Editing a minibinder against Solibacillus lysozyme

The surface covered here, on a lysozyme from Solibacillus, consists of helical stretches and their adjoining loops. The binder is a helical protein of 79 residues. All structures and binding outcomes below are computed, and none has been measured.

Target sequence: MRKSLKQRHSFYLSNKENEHASAIFNYVKIPLTQNQFDALASFCYNIGANVLAKDPTLTRFINAKDWANVTRVMQLYKKASGKVLKGLVDRRKDEISLFLNGLEEEKVYSSGVLKAEHEETRSSAARRKIIVEAAIAAGYNKIWREKLKEGTITADDVDALAAGTLVKIHKG

Starting binder: MSERQRSILRRAEALAGLSEPEQERRSEEHAAEVAGWSADEIRELADELKRRFEANQGTPAGFKFMRAAQYVLIVLRQR

Predicted structure:
């Protein structure tokens, strides 16, 4: 019989000193929603209290509020003894669903075509590269190429660069 | 603790019954409210919020104190 992730999470945390909650407090420097906190606590309990210390890329994405990259990196933790386990894949899916639940800033689109185009632009590595190179050619700082290479650029950064580049090209 | 610190503590305690957007809005107001305080006064408030978080670990009540502490500590991190 499967308990909900939230019920399972609460049960485990009430059993023990919350070293995982303390780790989240120590490494996460931005405010979290209750759902985000519970999801990360479940993740840290499962993977280990030191995961945020050992994975600075994940920690950096959390602190940048880059939820798309946070959830992408969380999905990578699906193996035990070198093998992908369905139970871990399912657990990550539940944790990610909880992490994203109630996170809006609802995006409002006038059409499904615009929604699909925007989502592709924010998720595609090829599109991110095109946008960054066009932005640099239009006069934006070359540092954005390095941020793209390092994986520290956010989807919101890409949106802003695309919009700003279009305006610069139109005016010039 | 000063009265203005105690005021924020009471408001942080009340956050758990609110929607997530409302909790965020109120927490941002707390950060703006403390922006001009001395670093010592902000740290004292954050330390008390942390103590309340630690006293309530493993419950939804504890989370509201952790969130409140993080919002006021942002002010110091930005200085």
């Amino acid at each position: 019989m499967r308990k909900s992730l939230k019920q399972r999470h609460s049960f485990y945390l009430s059993n023990k000193e919350n070293e995982h909650a303390s780790a989240i407090f120590n490494y996460v420097k931005i405010p979290l929603t209750q759902n985000q906190f519970d999801a990360l606590a479940s993740f840290c309990y499962n993977i280990g209290a030191n995961v945020l210390a050992k994975d600075p890329t994940l920690t950096r994405f959390i602190n940048a509020k880059d939820w798309a990259n946070v959830t992408r990196v969380m999905q990578l933790y699906k193996k035990a003894s070198g093998k992908v386990l369905k139970g871990l894949v399912d657990r990550r899916k539940d944790e990610i669903s909880l992490f994203l639940n109630g996170l809006e800033e609802e995006k409002v689109y006038s059409s499904g075509v615009l929604k699909a185009e925007h989502e592709e632009t924010r998720s595609s590595a090829a599109r991110r590269k095109i946008i960054v190179e066009a932005a640099i050619a239009a006069g934006y700082n070359k540092i954005w190429r390095e941020k793209l290479k390092e994986g520290t650029i956010t989807a919101d950064d890409v949106d802003a660069l695309a919009a700003g580049t279009l305006v610069k090209i139109h005016k010039g | 603790m000063s009265e203005r610190q105690r005021s924020i503590l009471r408001r942080a305690e009340a956050l758990a019954g609110l929607s997530e957007p409302e909790q965020e809005r109120r927490s941002e107001e707390h950060a703006a409210e403390v922006a001009g305080w001395s670093a010592d006064e902000i740290r004292e408030l954050a330390d008390e919020l942390k103590r309340r978080f630690e006293a309530n670990q493993g419950t939804p009540a504890g989370f509201k104190f952790m969130r409140a502490a993080q919002y006021v500590l942002i002010v110091l991190r930005q200085r």

The starting binder is the initial running best, and the model cannot place it on the target with confidence. Target residues are always called so; all others belong to the binder.

E20N+M66F+A69Q+Y71F alters one position in helix 2 and three in helix 4, none with established contacts. What would you expect it to do to predicted binding? It probably weakens it. The variant also lacks a reliable placement, so contacts cannot explain the decline.

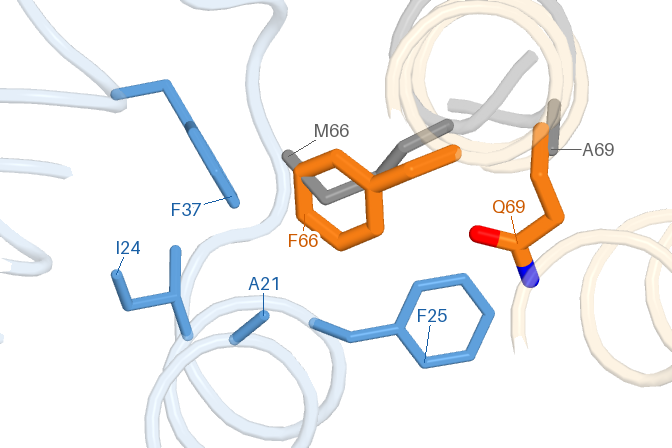
M66F and A69Q near target A21, I24, F25 and F37, with old side chains gray, new ones orange and target residues blue. The close-ups each come from a single predicted structure, whose polar contacts are dashed; the text goes by what most predictions agree on, which may be fewer bonds.

S2T+A12V+E54F+F63Y edits the opening loop and helices 1, 3 and 4, again without known contacts. Is predicted binding diminished? No, it is greatly enhanced, and this variant becomes the running best. F54 lies against target N18, A21, S22 and F25, while Y63 rests on target Q34 and D38 and hydrogen-bonds to the latter. T2 and V12 make no consistent contact. A ring covering the helix surface and a hydroxyl meeting a carboxylate plausibly help, although no edit is isolated.

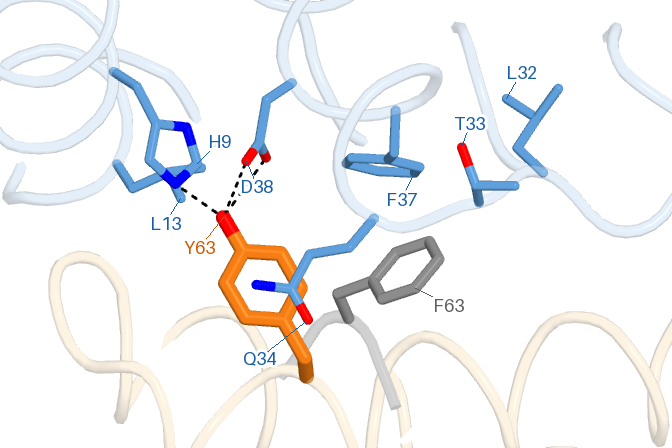
F63Y with nearby target residues, including Q34, F37 and D38.

R67L+Y71H+L73I+R77S falls within helix 4. R67 hydrogen-bonds to target Q34, Y71 touches target P31, and L73 touches target F25. R77 lies along target K29 and hydrogen-bonds to the backbone of target F25 and V28. Would you regret ordering this variant? Probably, since predicted binding gets much worse. H71, I73 and S77 keep their packing partners, but the hydrogen bonds from 67 and 77 vanish, as do those from Q57 and Y63. These polar losses may contribute, though the blame cannot be divided.

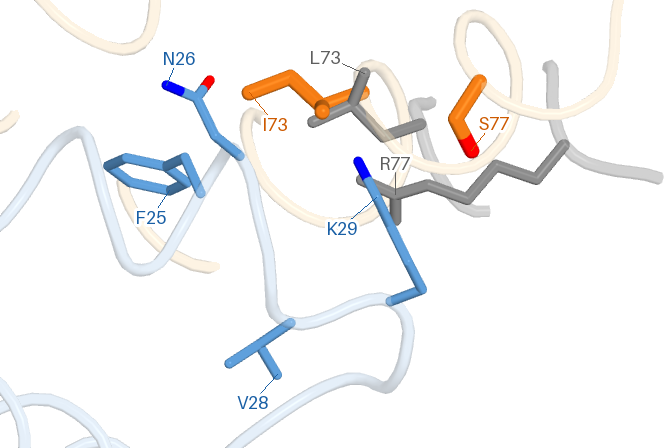
R77S and L73I beside target F25, N26, V28 and K29.

Y71L replaces only the helix 4 ring resting on target P31. Is it expected to increase affinity? No, a large decrease is expected. Leucine just grazes the proline, and R67 loses its bond to target Q34. Aromatic faces often stack well against proline, which may be what leucine cannot reproduce.

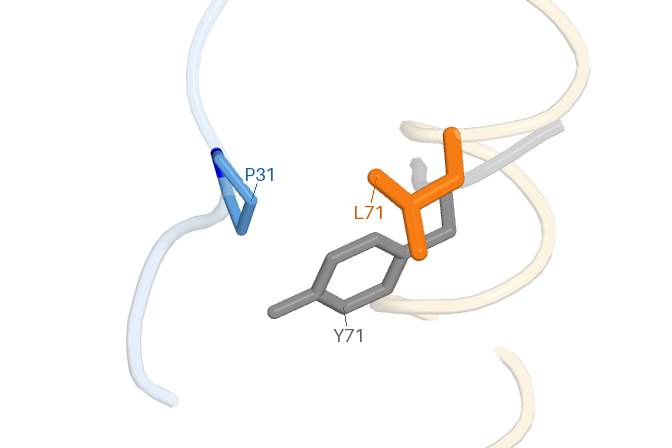
Y71L beside target P31.

F54Q+Q57S+G58I+Y63S replaces the ring on target N18, A21, S22 and F25 and the tyrosine bonded to target D38. In the loop between them, Q57 touches target L13 and S14 and hydrogen-bonds to target N18, while G58 skims the same leucine and serine. Does the modelled complex tighten or loosen? It loosens greatly, and no reliable placement remains. Losing both rings is a plausible cause, but the loop edits may also matter.

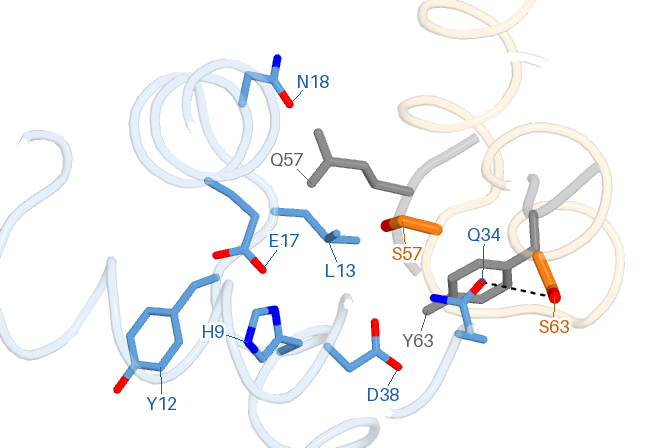
Y63S and Q57S with target residues including L13, N18, Q34 and D38.

E20Y+F54H+Q57M+Q70L changes F54 and Q57, with the contacts just described, and E20, which brushes target Q34. It also replaces Q70 in helix 4, which touches target F25, P31 and L32 and hydrogen-bonds to the backbone of that leucine. What do you expect for binding strength? The prediction is much weaker, with the binder's position uncertain again. A leucine side chain cannot form Q70's bond, and histidine is more polar than phenylalanine, so either could contribute.

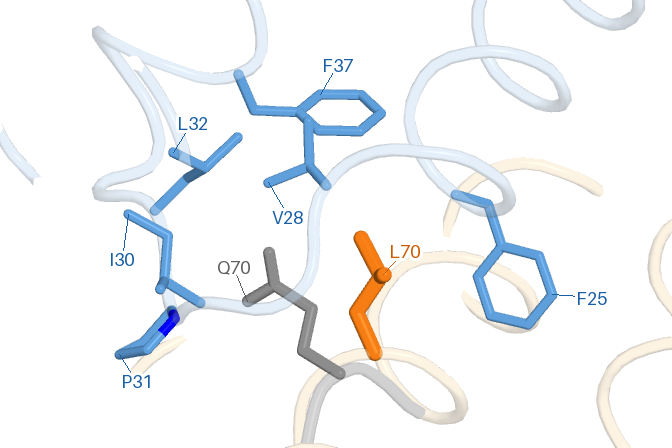
Q70L among target residues including F25, P31 and L32.

Y63H alone exchanges the ring that touches target Q34 and bonds to target D38. Is modelled binding diminished? Yes, greatly. Histidine hydrogen-bonds to both residues, but Q57 and R67 lose their hydrogen bonds and Q70 packs less fully. Perhaps the shorter side chain reaches its partners only by shifting the binder.

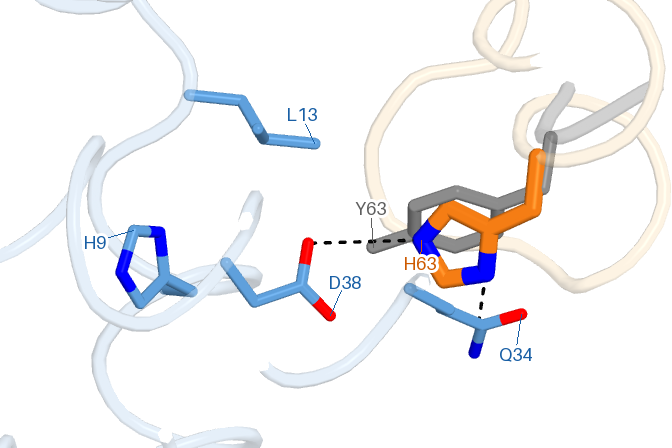
Y63H with target H9, L13, Q34 and D38.

I74L rearranges a helix 4 side chain lying on target I30 and P31. Is this an order you would regret? Probably, as predicted binding is far worse. Leucine keeps the proline contact but loses target I30, and Q57 loses its bond to target N18. Since the two side chains are equally large and similarly hydrophobic, shape is the likely difference.

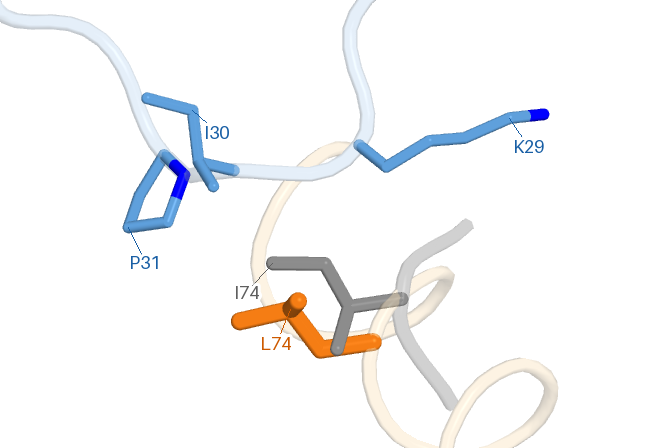
I74L beside target K29, I30 and P31.

R67H replaces the helix 4 arginine bonded to target Q34. Is affinity expected to rise? Yes, an increase is expected, and the edit joins the running best. Histidine only brushes target L32, T33 and Q34, but E20 now settles against target T33 and Q34. The benefit may come through E20, although the contacts do not show why histidine permits this.

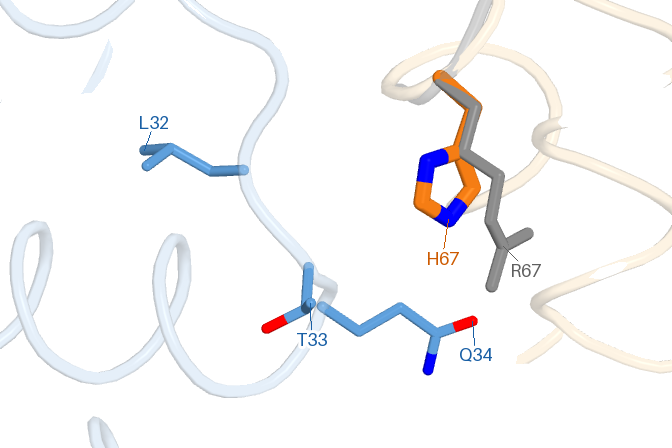
R67H beside target L32, T33 and Q34.

Y71I puts a branched side chain where tyrosine meets target P31. In the model, does it tighten or loosen the complex? It loosens it greatly. Isoleucine still touches the proline, but E20 loses its packing and its hydrogen bond to the backbone of target Q34. Together with Y71L, this suggests that hydrophobic contact alone is insufficient and that tyrosine helps position the binder.

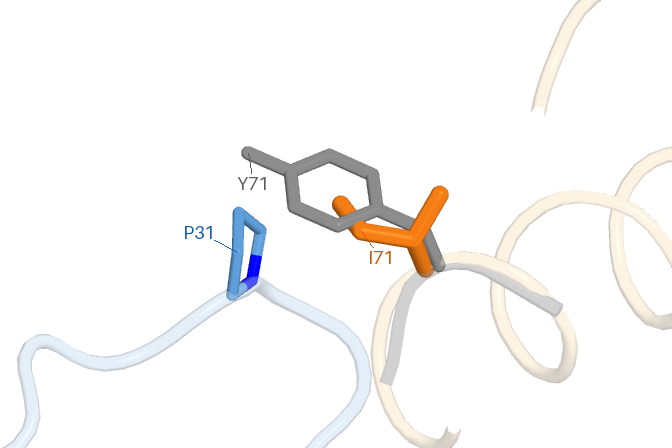
Y71I beside target P31.

E20Q+Y63F+M66F+I74Y edits E20 on target T33 and Q34, Y63 on target Q34 and D38, and I74 on target P31. It also replaces M66, which sits in helix 4 against target F25, Q34 and F37. What might happen to predicted binding? It weakens greatly. Both new phenylalanines find packing partners, including target F37, but the hydrogen bonds from 20, 63 and 70 disappear, and Y74 merely skims target K29. The extra aromatic bulk seemingly fails to repay those losses.

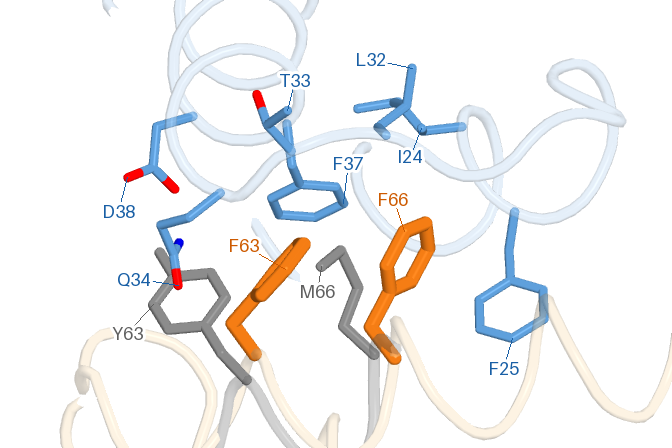
M66F and Y63F with target residues including F25, Q34, F37 and D38.

E24M+K50R+F53R+R77Y starts from E24, in helix 2, grazing target L32 and T33. In helix 3, K50 and F53 touch target F25, and F53 also meets target F37. R77 lies on target K29 and bonds to the backbone of target F25. Is predicted binding diminished? No, it is about the same, and the running best stays. R50 gains a salt bridge to target E17 and a hydrogen bond to target S22. R53 and Y77 keep their predecessors' contacts and M24 stays marginal, while F54 shifts toward target K16 and E17. Gains and losses may cancel.

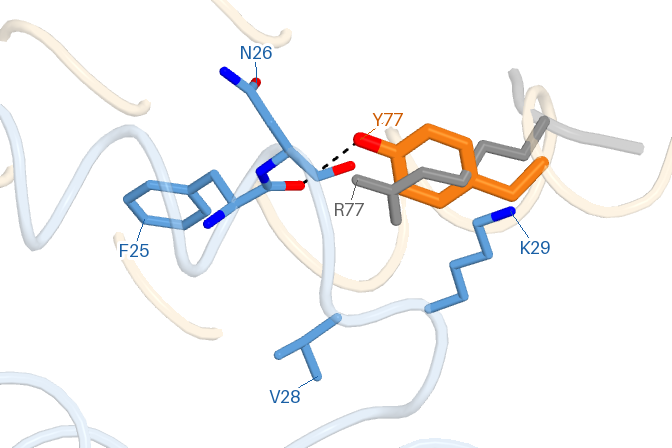
R77Y near target F25, N26, V28 and K29, with the old binder laid onto the new pose.

Q57E adds a charge to the loop residue that touches target L13 and S14 and bonds to target N18. Would you regret ordering it? Not really, since predicted binding is about unchanged, and the edit is not kept. Glutamate only grazes target N18, suggesting that glutamine's contacts contribute little.

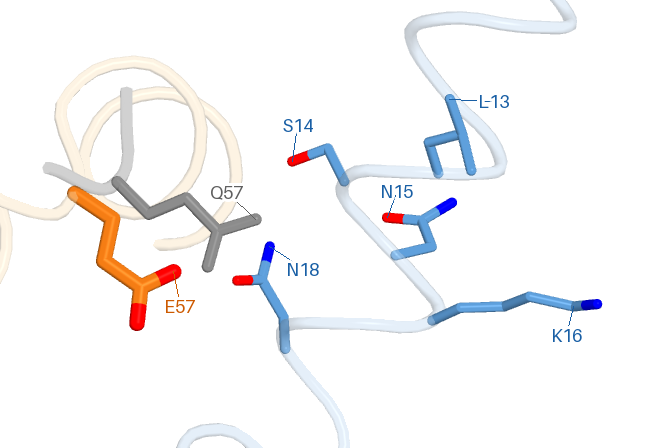
Q57E near target L13, S14 and N18.

Q57H puts a ring in place of that same glutamine. Is higher affinity expected? No, essentially no change is expected, so glutamine stays. Histidine makes just a faint contact with target L13, consistent with a tolerant position.

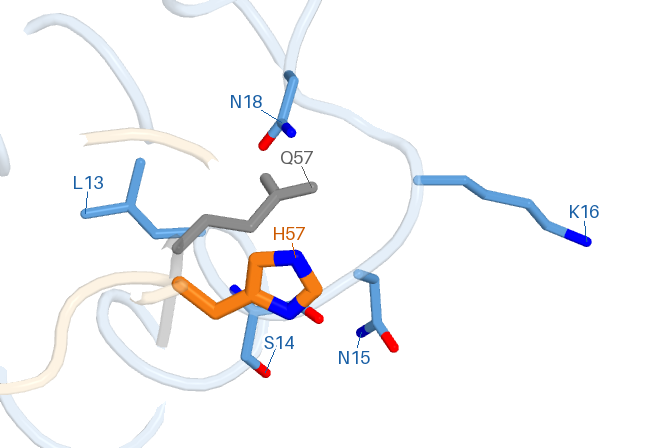
Q57H near target L13, S14 and N18.

F53Y+Q57K+Y63F+I74H edits F53 on target F25 and F37, Q57 by target N18, Y63 on target Q34 and D38, and I74 on target P31. Does the modelled complex tighten or loosen? It loosens greatly. Both Y53 and F54 lose target F25, F63 loses target D38, and K57 hardly makes contact. H74 trades the proline for a backbone hydrogen bond to target K29. Earlier single edits make positions 63 and 74 suspects, without settling the cause.

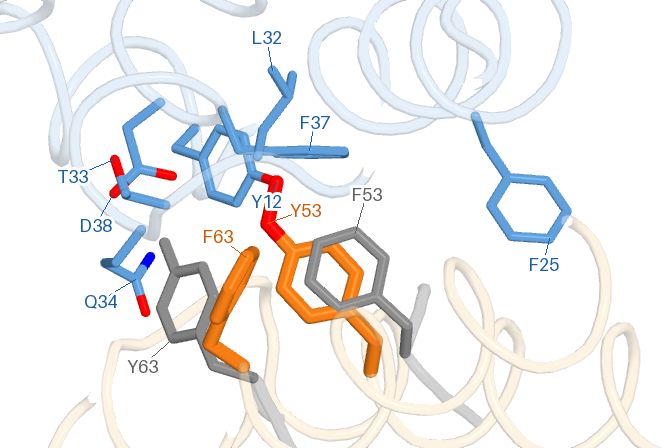
Y63F and F53Y with target residues including F25, Q34, F37 and D38.

Q57M offers a nonpolar replacement for the glutamine by target L13, S14 and N18. What would you expect of binding? The prediction is about the same, and the edit is left out. Methionine lightly brushes target H9, N18 and A21, so the glutamine's hydrogen bond again appears dispensable.

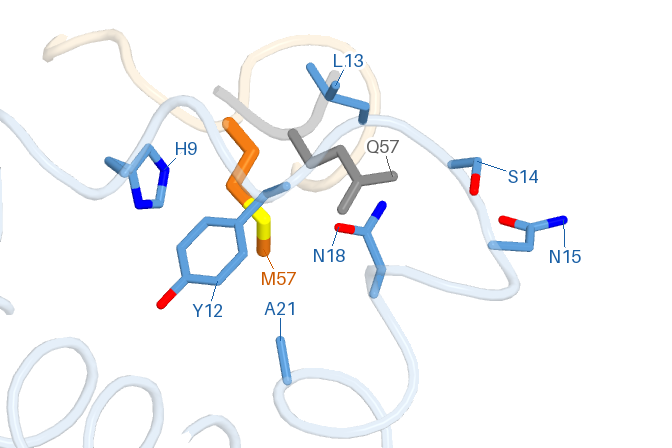
Q57M near target residues including H9, N18 and A21.

The overall best carries S2T+A12V+E54F+F63Y+R67H. It is predicted to bind far better than the start, and its interface is modelled with confidence.

Final binder: MTERQRSILRRVEALAGLSEPEQERRSEEHAAEVAGWSADEIRELADELKRRFFANQGTPAGYKFMHAAQYVLIVLRQR

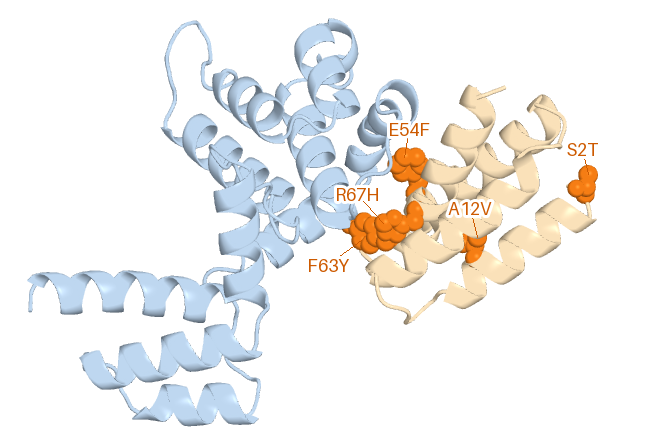
The final complex, with the target pale blue, the binder pale orange and side chains that differ from the start as orange spheres.

The predictions favor a binder that covers target F25 and follows the loop around target P31. K50, F53, F54, M66, A69, Q70 and L73 surround the phenylalanine with largely nonpolar surface, though none is tested alone. The clearest preferences are tyrosine at 71 and isoleucine at 74 against the proline, tyrosine at 63 reaching target D38, and histidine over arginine at 67. E20, Q70 and R77 supply hydrogen bonds to the target backbone, with less certain individual value, while position 57 accepts charged, polar and nonpolar side chains. The predictions argue against leucine or isoleucine at 71, histidine at 63 and leucine at 74, and for caution in removing the ring at 54 or the hydroxyl at 63.